Substitutions in a nanobody against the Thoeris protein ThsB

The surface this nanobody covers is mostly helical, with a patch of aromatic and aliphatic side chains bordered by charged and polar ones. It belongs to the Thoeris protein ThsB, a TIR-like domain-containing protein from Flavobacterium, and the sequence given here may be just one domain of it. All the structures and outcomes below come from a structural model, so they are plausible predictions that no experiment has checked.

Target sequence: MNIFVSYTTRNNEVTKNSLINFSNKINSFGKIFVDLIDNNSVDKQARIINELETTHLLILIKSQSTLNSDWVKFELDCAEKLNIPVIEFDITEIDALSQKEIEIKINTYCK

Starting nanobody: DVQLQASGGGSVQAGGSLRLSCVASQNISDFVYMGWYRQVPGSQRERVALISDSFTNYAGSVEGRFTISRDNAKNSIYLQMNNLKPEDSAVYYCRALLSRPYWGQGTQVTVSS

Predicted starting complex, target first:
Amino acid sequence: MNIFVSYTTRNNEVTKNSLINFSNKINSFGKIFVDLIDNNSVDKQARIINELETTHLLILIKSQSTLNSDWVKFELDCAEKLNIPVIEFDITEIDALSQKEIEIKINTYCK
Amino acid sequence: DVQLQASGGGSVQAGGSLRLSCVASQNISDFVYMGWYRQVPGSQRERVALISDSFTNYAGSVEGRFTISRDNAKNSIYLQMNNLKPEDSAVYYCRALLSRPYWGQGTQVTVSS
């Protein structure tokens, strides 16, 4: 299963360390794409677009700045039109929840 | 089946302008996004510009010189290419994403120094 993690780093609300920790907690579900971690491409924007086109699940990490990101809005619009399921986590959840609690939430939405 | 017809290519001198058009066989509001790609022989197709209802995006090499736009009533997207450089010479392809990607034929752009 290809999982795309959508987020914004505006105002330091979502950090690289939080994303690394979250990605490690969910990697049992399949292949995880986090732009800040996984994107070493020469054309980084093209990589994001290609990964989104092959995505089976989008995980949105919500923060106060989420609605101000044009990229997050684009990713959500694509998910809607491609019928990709979207699971939302608040930024406080990804730091506070255990791996097991995160897995339960994902399994509840995907099943 | 989606059909895309690209046109507007041609030859210009460096510093010139061209406008590409792509007409879709259905309402373009149904697509996730549309865009322009280009290909030089021996290379893979590269993204030039994308457009959707809420989003436009450009490759860094064309930003500030090219403008993508759309006209839903004509089921068309356009690429206004200004200040053309020899490096912009390529076959330009229209692409639309629905459940899968669809490609137009292509239109040759040639920029001479």

Residues are numbered sequentially along each chain, with no antibody numbering scheme. On the target, one helical stretch supplies Gln45, Ala46, Ile49, Asn50 and Glu53, another supplies Asp70, Trp71, Lys73, Phe74, Cys78, Lys81 and Leu82, and Asp43 lies in a loop. The starting nanobody meets this surface with all three CDRs and with its framework residue Arg47, which forms a salt bridge to Asp43. Each variant is built on the current lead and compared with it, beginning with the starting sequence.

1. With L50V in CDR2 and R95N in CDR3, the modelled interface deteriorates. In the lead, the binder's Leu50 rests against the target's Ile49, and its Arg95 forms a salt bridge with the target's Glu53. The variant cannot be placed reliably, so its contacts are unknown. Valine has less reach than leucine, and asparagine has neither the length nor the charge of arginine. Either loss could matter, but the pair does not separate them.

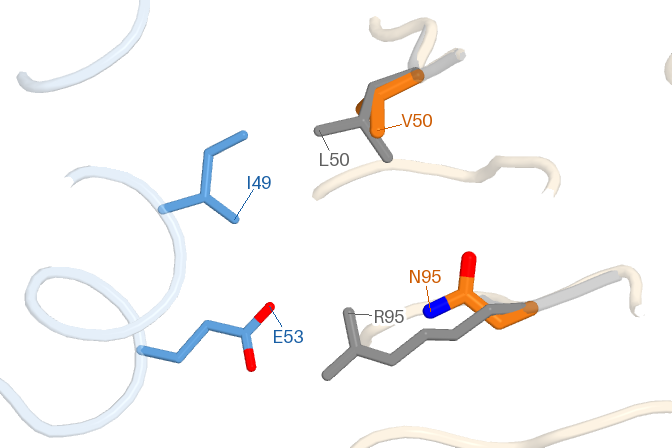
L50V and R95N laid onto the lead's pose near the target's Ile49 and Glu53, with old side chains in gray, new ones in orange and target residues in blue. The close-ups each come from a single predicted structure, whose polar contacts are dashed; the discussion ignores those that don't recur across predictions.

2. S29Q, in CDR1, is predicted to be tolerated, scoring about level with the lead. The binder's Ser29 only grazes the target's Lys81, and glutamine does the same. The longer polar side chain apparently finds no new partner at this edge of the site, and the lead keeps its serine.

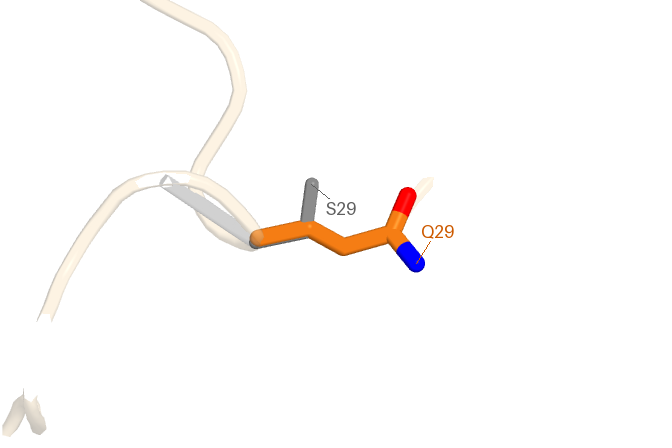
S29Q, with no target residue near enough to be drawn.

3. The CDR1 substitution V32I scores below the lead. The binder's Val32 nestles against the target's Cys78, Lys81 and Leu82, whereas the isoleucine variant has no dependable binding mode. Isoleucine keeps valine's branched, nonpolar character and adds just one carbon, which suggests that this spot has little room to spare.

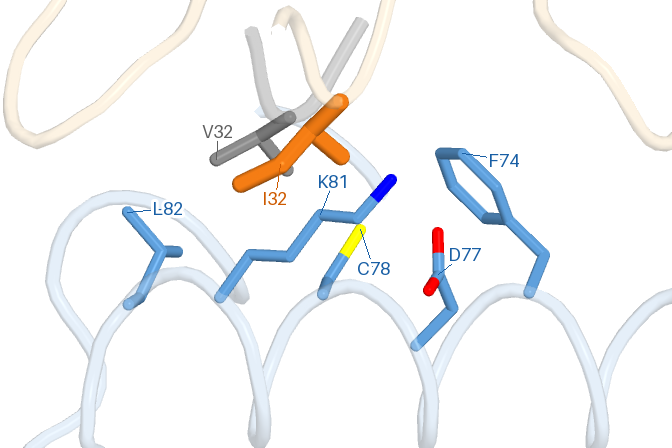
V32I beside the target's Phe74, Asp77, Cys78, Lys81 and Leu82.

4. Y33M, also in CDR1, is computed to be unfavorable. The binder's Tyr33 lies against the target's Ile49, Phe74 and Cys78 and hydrogen bonds to Glu53. With methionine, the model cannot settle on how the proteins meet. Methionine is hydrophobic enough for these neighbors, but it lacks a rigid ring and a good hydrogen-bonding group, and either may be missed.

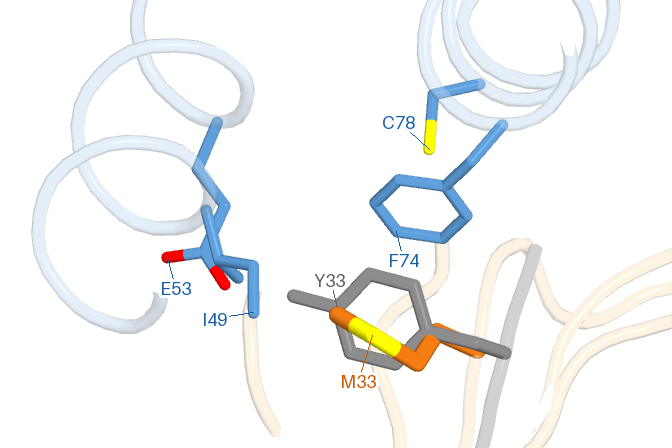
Y33M among the target's Ile49, Glu53, Phe74 and Cys78.

5. D53Y, in CDR2, leaves the score essentially unchanged. The binder's Asp53 forms a salt bridge with the target's Lys81, while tyrosine makes no lasting contact with the target. The binder's neighboring Ser52, however, comes to rest against the target's Phe74. The salt bridge may be worth little, as is common for ion pairs exposed to water, or the new contact may offset its loss. The lead stays as it is.

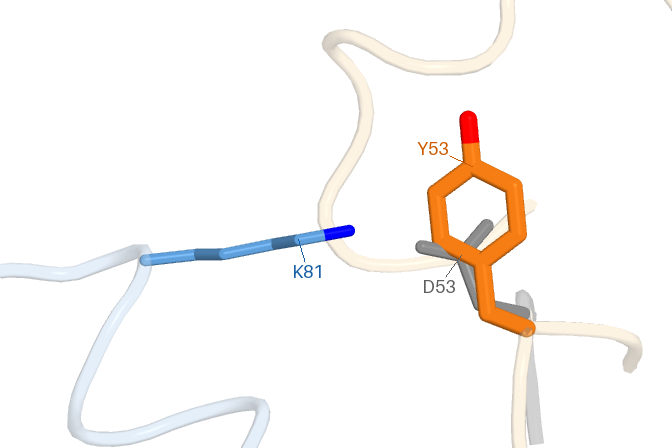
D53Y near the target's Lys81.

6. With Y33H in CDR1, the modelled interface improves. Histidine keeps tyrosine's contact with the target's Phe74 but gives up Ile49, Cys78 and the hydrogen bond to Glu53. Meanwhile the binder's Leu50 gains a contact with Phe74. Perhaps a smaller ring lets the binder close more neatly around that side chain, while preserving the flat, polar character that methionine lacks. Y33H is carried forward in the new lead.

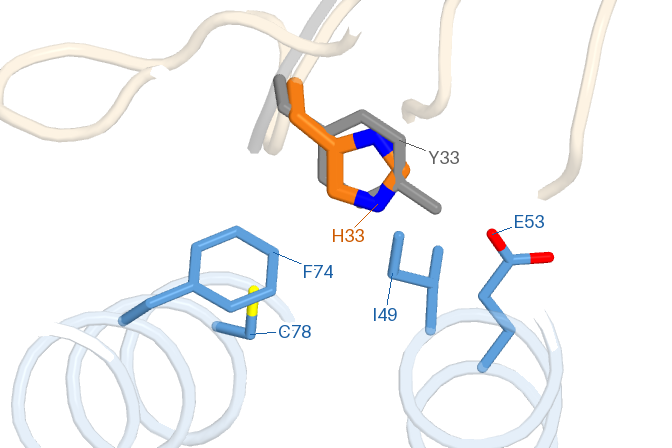
Y33H with the target's Ile49, Glu53, Phe74 and Cys78.

7. L50F, in CDR2, is predicted to be severely damaging. The binder's Leu50 now touches both Ile49 and Phe74 of the target, bridging the two helical stretches. The phenylalanine variant yields no trustworthy arrangement of the complex. An aromatic residue suits these neighbors chemically, so the likelier problem is shape: a broad, rigid ring may not fit where leucine does.

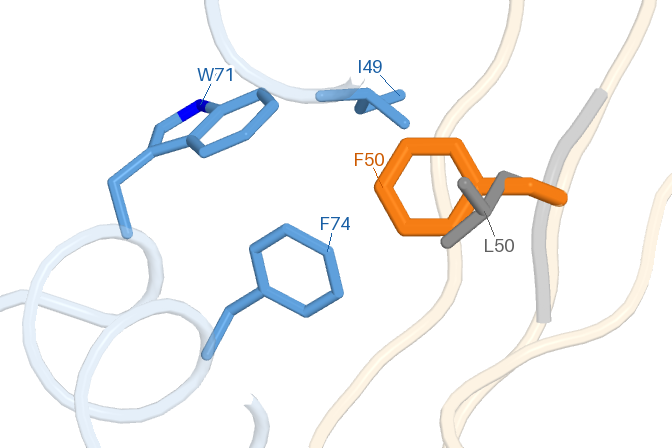
L50F near the target's Ile49, Trp71 and Phe74.

8. The CDR2 pair S52N and Y58L scores far below the lead. The binder's Ser52 only brushes the target's Phe74, and its Tyr58 is just as marginal at Gln45, yet the variant loses any well-defined placement. Those faint contacts do not explain so large a drop. Asparagine might crowd Phe74, or removing the tyrosine might unsettle the binder itself, and neither substitution can be blamed alone.

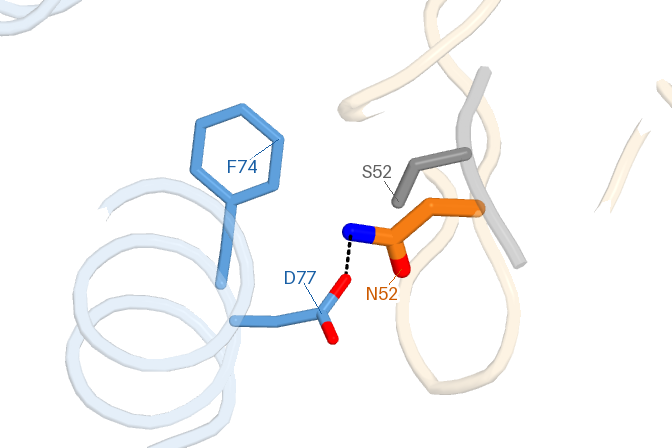
S52N near the target's Phe74 and Asp77.

9. With L98A in CDR3, the modelled interface deteriorates sharply. The binder's Leu98 makes only glancing contact with the target's Leu82, but with alanine the predicted docking becomes uncertain. Again the contacts give no explanation. The leucine may support the shape of CDR3, which presents Arg95 and Leu97 to the target.

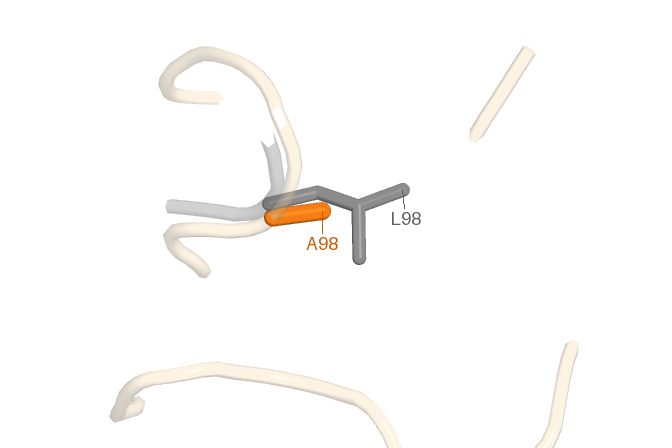
L98A, with no target residue close enough to appear.

10. R95W, in CDR3, is far inferior by the score. The binder's Arg95 pairs with the target's Glu53, and the tryptophan variant has no reliable position on the target. Tryptophan removes the positive charge and puts a stiff, bulky ring system in place of a flexible chain. Together with variant 1, which also loses this arginine, the result suggests that the salt bridge is an important anchor, although bulk could contribute here.

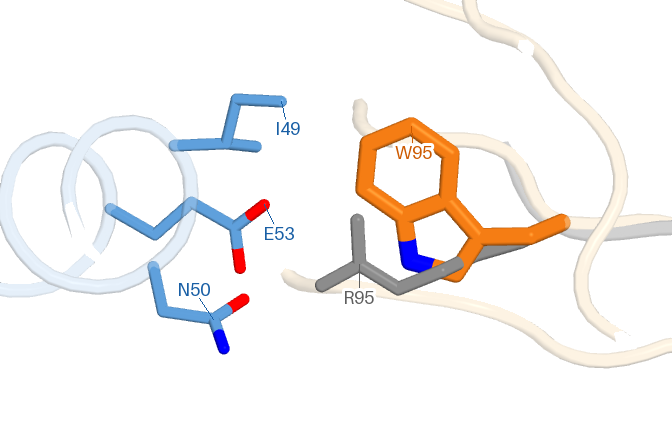
R95W laid onto the lead's pose, near the target's Ile49, Asn50 and Glu53.

11. The CDR2 substitution N57Y is computed to be strongly unfavorable. In the lead, the binder's Asn57 hydrogen bonds to the target's Gln45 and sits against Trp71. With tyrosine, no convincing complex emerges. Tyrosine can also hydrogen bond, but its hydroxyl lies much farther from the backbone, and its ring is probably too large for this space.

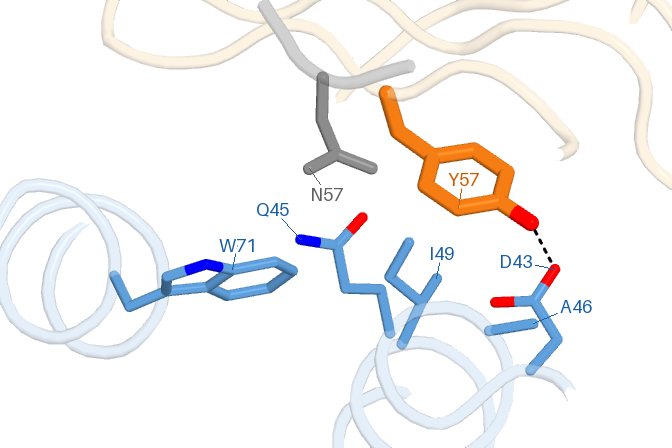
N57Y with the target's Asp43, Gln45, Ala46, Ile49 and Trp71.

12. L50D, in CDR2, scores well below the lead, a large drop. The binder's Leu50 lies between the target's Ile49 and Phe74, and the model cannot dock the aspartate variant with any certainty. A carboxylate there would have to shed water with no compensating partner in either side chain. Taken with the phenylalanine result, this suggests that the position needs both nonpolar chemistry and roughly leucine's dimensions.

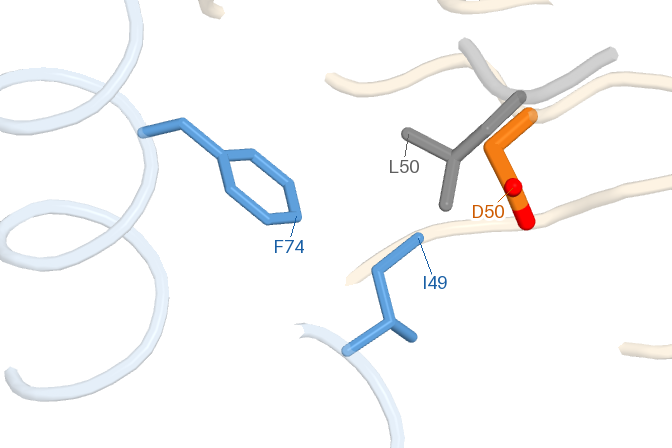
L50D near the target's Ile49 and Phe74.

13. N57W, in CDR2, is predicted to be highly damaging. The binder's Asn57 has the target's Gln45 and Trp71 as partners, whereas the tryptophan variant's placement is unresolved. Stacking one tryptophan on another can look attractive, but it requires room. The same outcome for tyrosine and tryptophan points to a size limit.

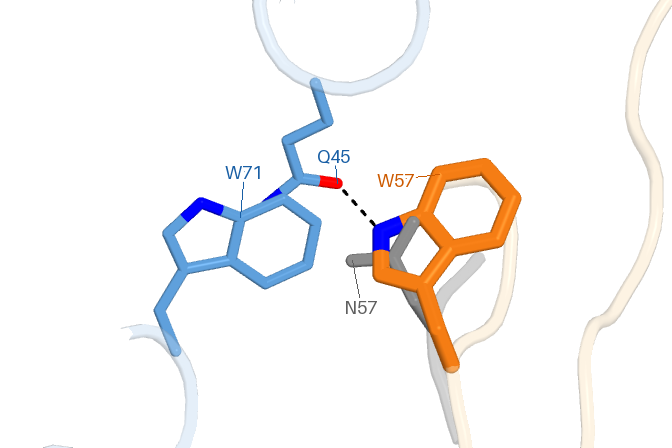
N57W beside the target's Gln45 and Trp71.

14. D53G, in CDR2, comes out about even by the score. The binder loses its salt bridge to the target's Lys81, and glycine makes no consistent contact. Elsewhere, the binder's His33 gains a hydrogen bond to the target's Glu53, and its Ser52 settles against Phe74. Since both tyrosine and glycine are tolerated, this side chain seems dispensable, perhaps because nearby contacts adjust. The lead retains Asp53.

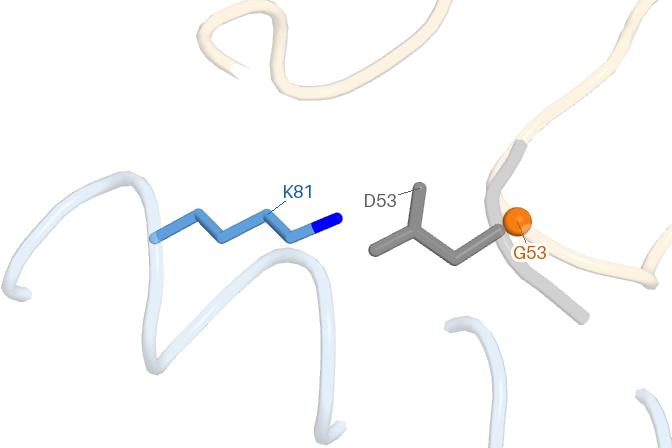
D53G near the target's Lys81.

15. V32P, in CDR1, makes the modelled interface deteriorate greatly. The binder's Val32 contacts the target's Cys78, Lys81 and Leu82, and the proline variant cannot be positioned with confidence. Proline is close to valine in size, but it restricts the backbone and removes an amide hydrogen, so it may distort the loop right next to His33. With the isoleucine result, this suggests a need for both a snug side chain and an undisturbed backbone.

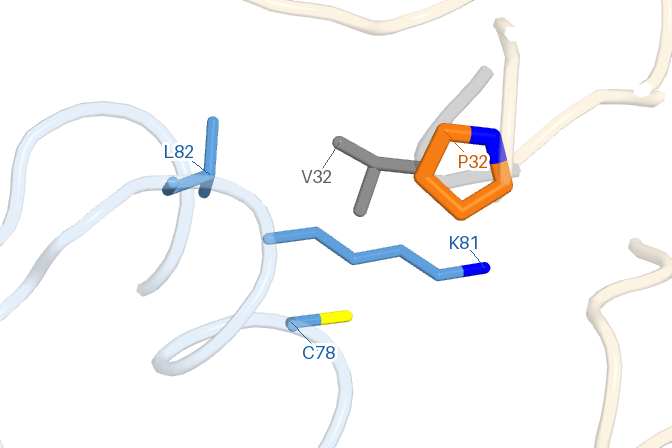
V32P laid onto the lead's pose, beside the target's Cys78, Lys81 and Leu82.

16. S52A, in CDR2, is computed to be favorable. Where the binder's serine only skims the target's Phe74, alanine makes a definite contact with it. Dropping the hydroxyl leaves a small nonpolar group, which probably suits the aromatic ring better and costs less to bury. The larger, polar asparagine of variant 8 fits this reading, though it was not tested alone. S52A joins Y33H in the current lead.

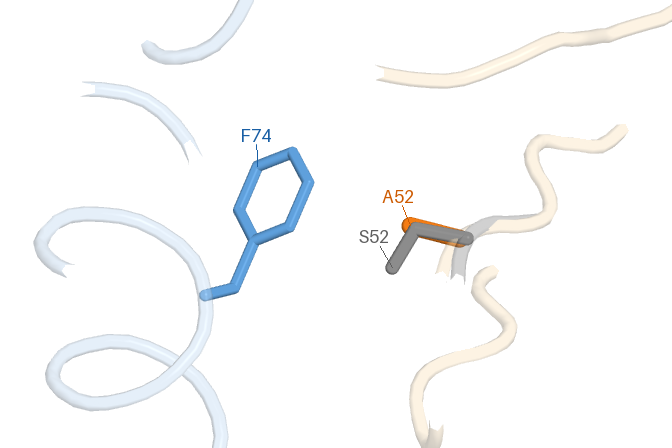
S52A next to the target's Phe74.

17. The CDR2 substitution N57D is predicted to be tolerated, with no clear gain or loss. In this lead, the binder's Asn57 hydrogen bonds to the target's Gln45. Aspartate leans against Trp71 instead, and the binder's Arg47 also loses a hydrogen bond to Gln45. Aspartate is nearly the same size as asparagine, so compactness appears to matter more here than these particular bonds. The lead is unchanged.

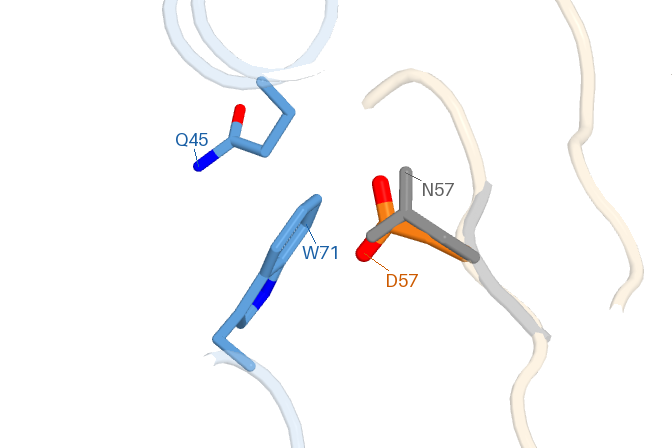
N57D with the target's Gln45 and Trp71.

18. H33Y, which restores the original CDR1 residue, is inferior by the score. The binder's His33 contacts the target's Phe74, and tyrosine keeps that contact while adding Ile49 and a hydrogen bond to Glu53. The contacts alone would therefore suggest the opposite outcome. Still, the result agrees with variant 6, now with Ala52 present, so the smaller ring may simply fit with less strain. Histidine stays.

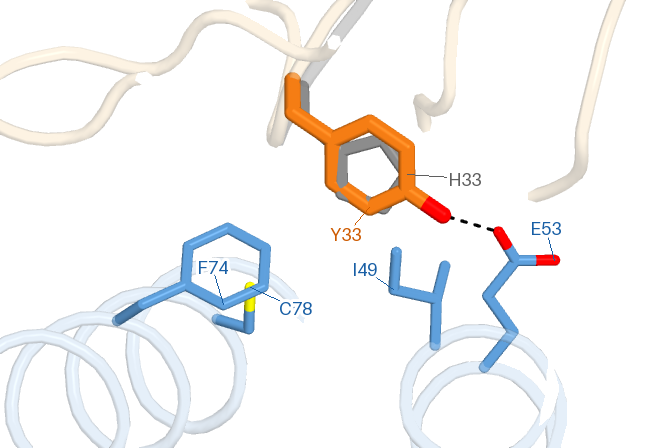
H33Y among the target's Ile49, Glu53, Phe74 and Cys78.

19. Combining N57T in CDR2 with L97F in CDR3 is predicted to be advantageous. The binder's Thr57 keeps asparagine's hydrogen bond to the target's Gln45 and also touches Trp71, as suits a compact residue with both a hydroxyl and a methyl group. Its Phe97 keeps leucine's contact with the target's Glu53 and extends to Leu82. In addition, the binder's Ser29 gains a backbone hydrogen bond with the target's Lys81, and its His33 gains a hydrogen bond to Glu53. Neither substitution is tested alone, so the gain belongs to the pair, and both are carried forward.

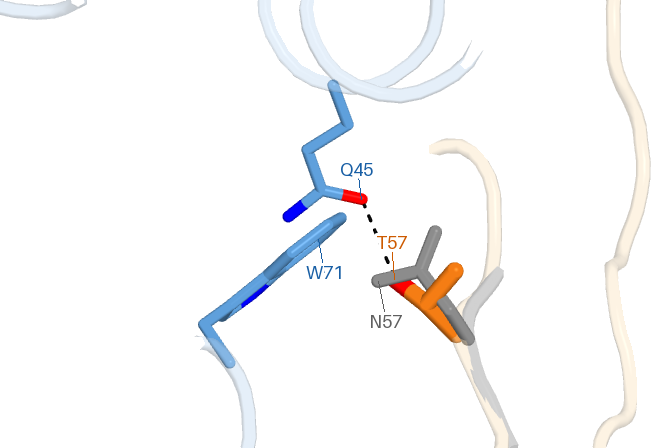
N57T beside the target's Gln45 and Trp71.

The best design overall is variant 19, which differs from the start by Y33H, S52A, N57T and L97F. It scores far above the starting nanobody, and the model is confident about its interface.

Final nanobody: DVQLQASGGGSVQAGGSLRLSCVASQNISDFVHMGWYRQVPGSQRERVALIADSFTTYAGSVEGRFTISRDNAKNSIYLQMNNLKPEDSAVYYCRAFLSRPYWGQGTQVTVSS

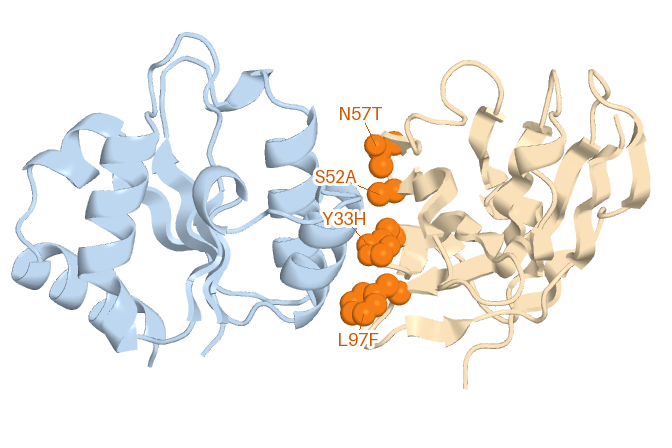
The whole final complex, with the target in pale blue, the binder in pale orange and the side chains that differ from the start as orange spheres.

The predictions favor a binder that fits closely around the target's Phe74. On the binder, that means a small polar ring at position 33 (histidine), a medium aliphatic side chain at 50 (leucine) and a small nonpolar one at 52 (alanine). The binder's Phe55, never varied, completes this cluster and also covers the target's Asp70 and Trp71. Next to it, valine is preferred at binder position 32, against the target's Cys78 and Leu82.

Around this core, the predictions favor meeting the target's Glu53 with the binder's Arg95 and His33, and keeping a compact polar residue at binder position 57, between the target's Gln45 and Trp71. Threonine there is favorable in combination with Phe97, which reaches the target's Leu82. The binder's Arg47, also never varied, meets the target's Asp43, Gln45 and Ala46. Near the target's Lys81 the demands look looser: the binder's Ser29 and Phe31 engage it through backbone hydrogen bonds, and the tested substitutions at 29 and 53 make little difference.

The changes predicted to be damaging are extra bulk at binder positions 32, 50 and 57, a charge at 50, proline at 32, methionine or tyrosine in place of His33, and replacing Arg95. The predictions also favor leaving Leu98 intact, and caution with Tyr58, even though neither makes much contact with the target.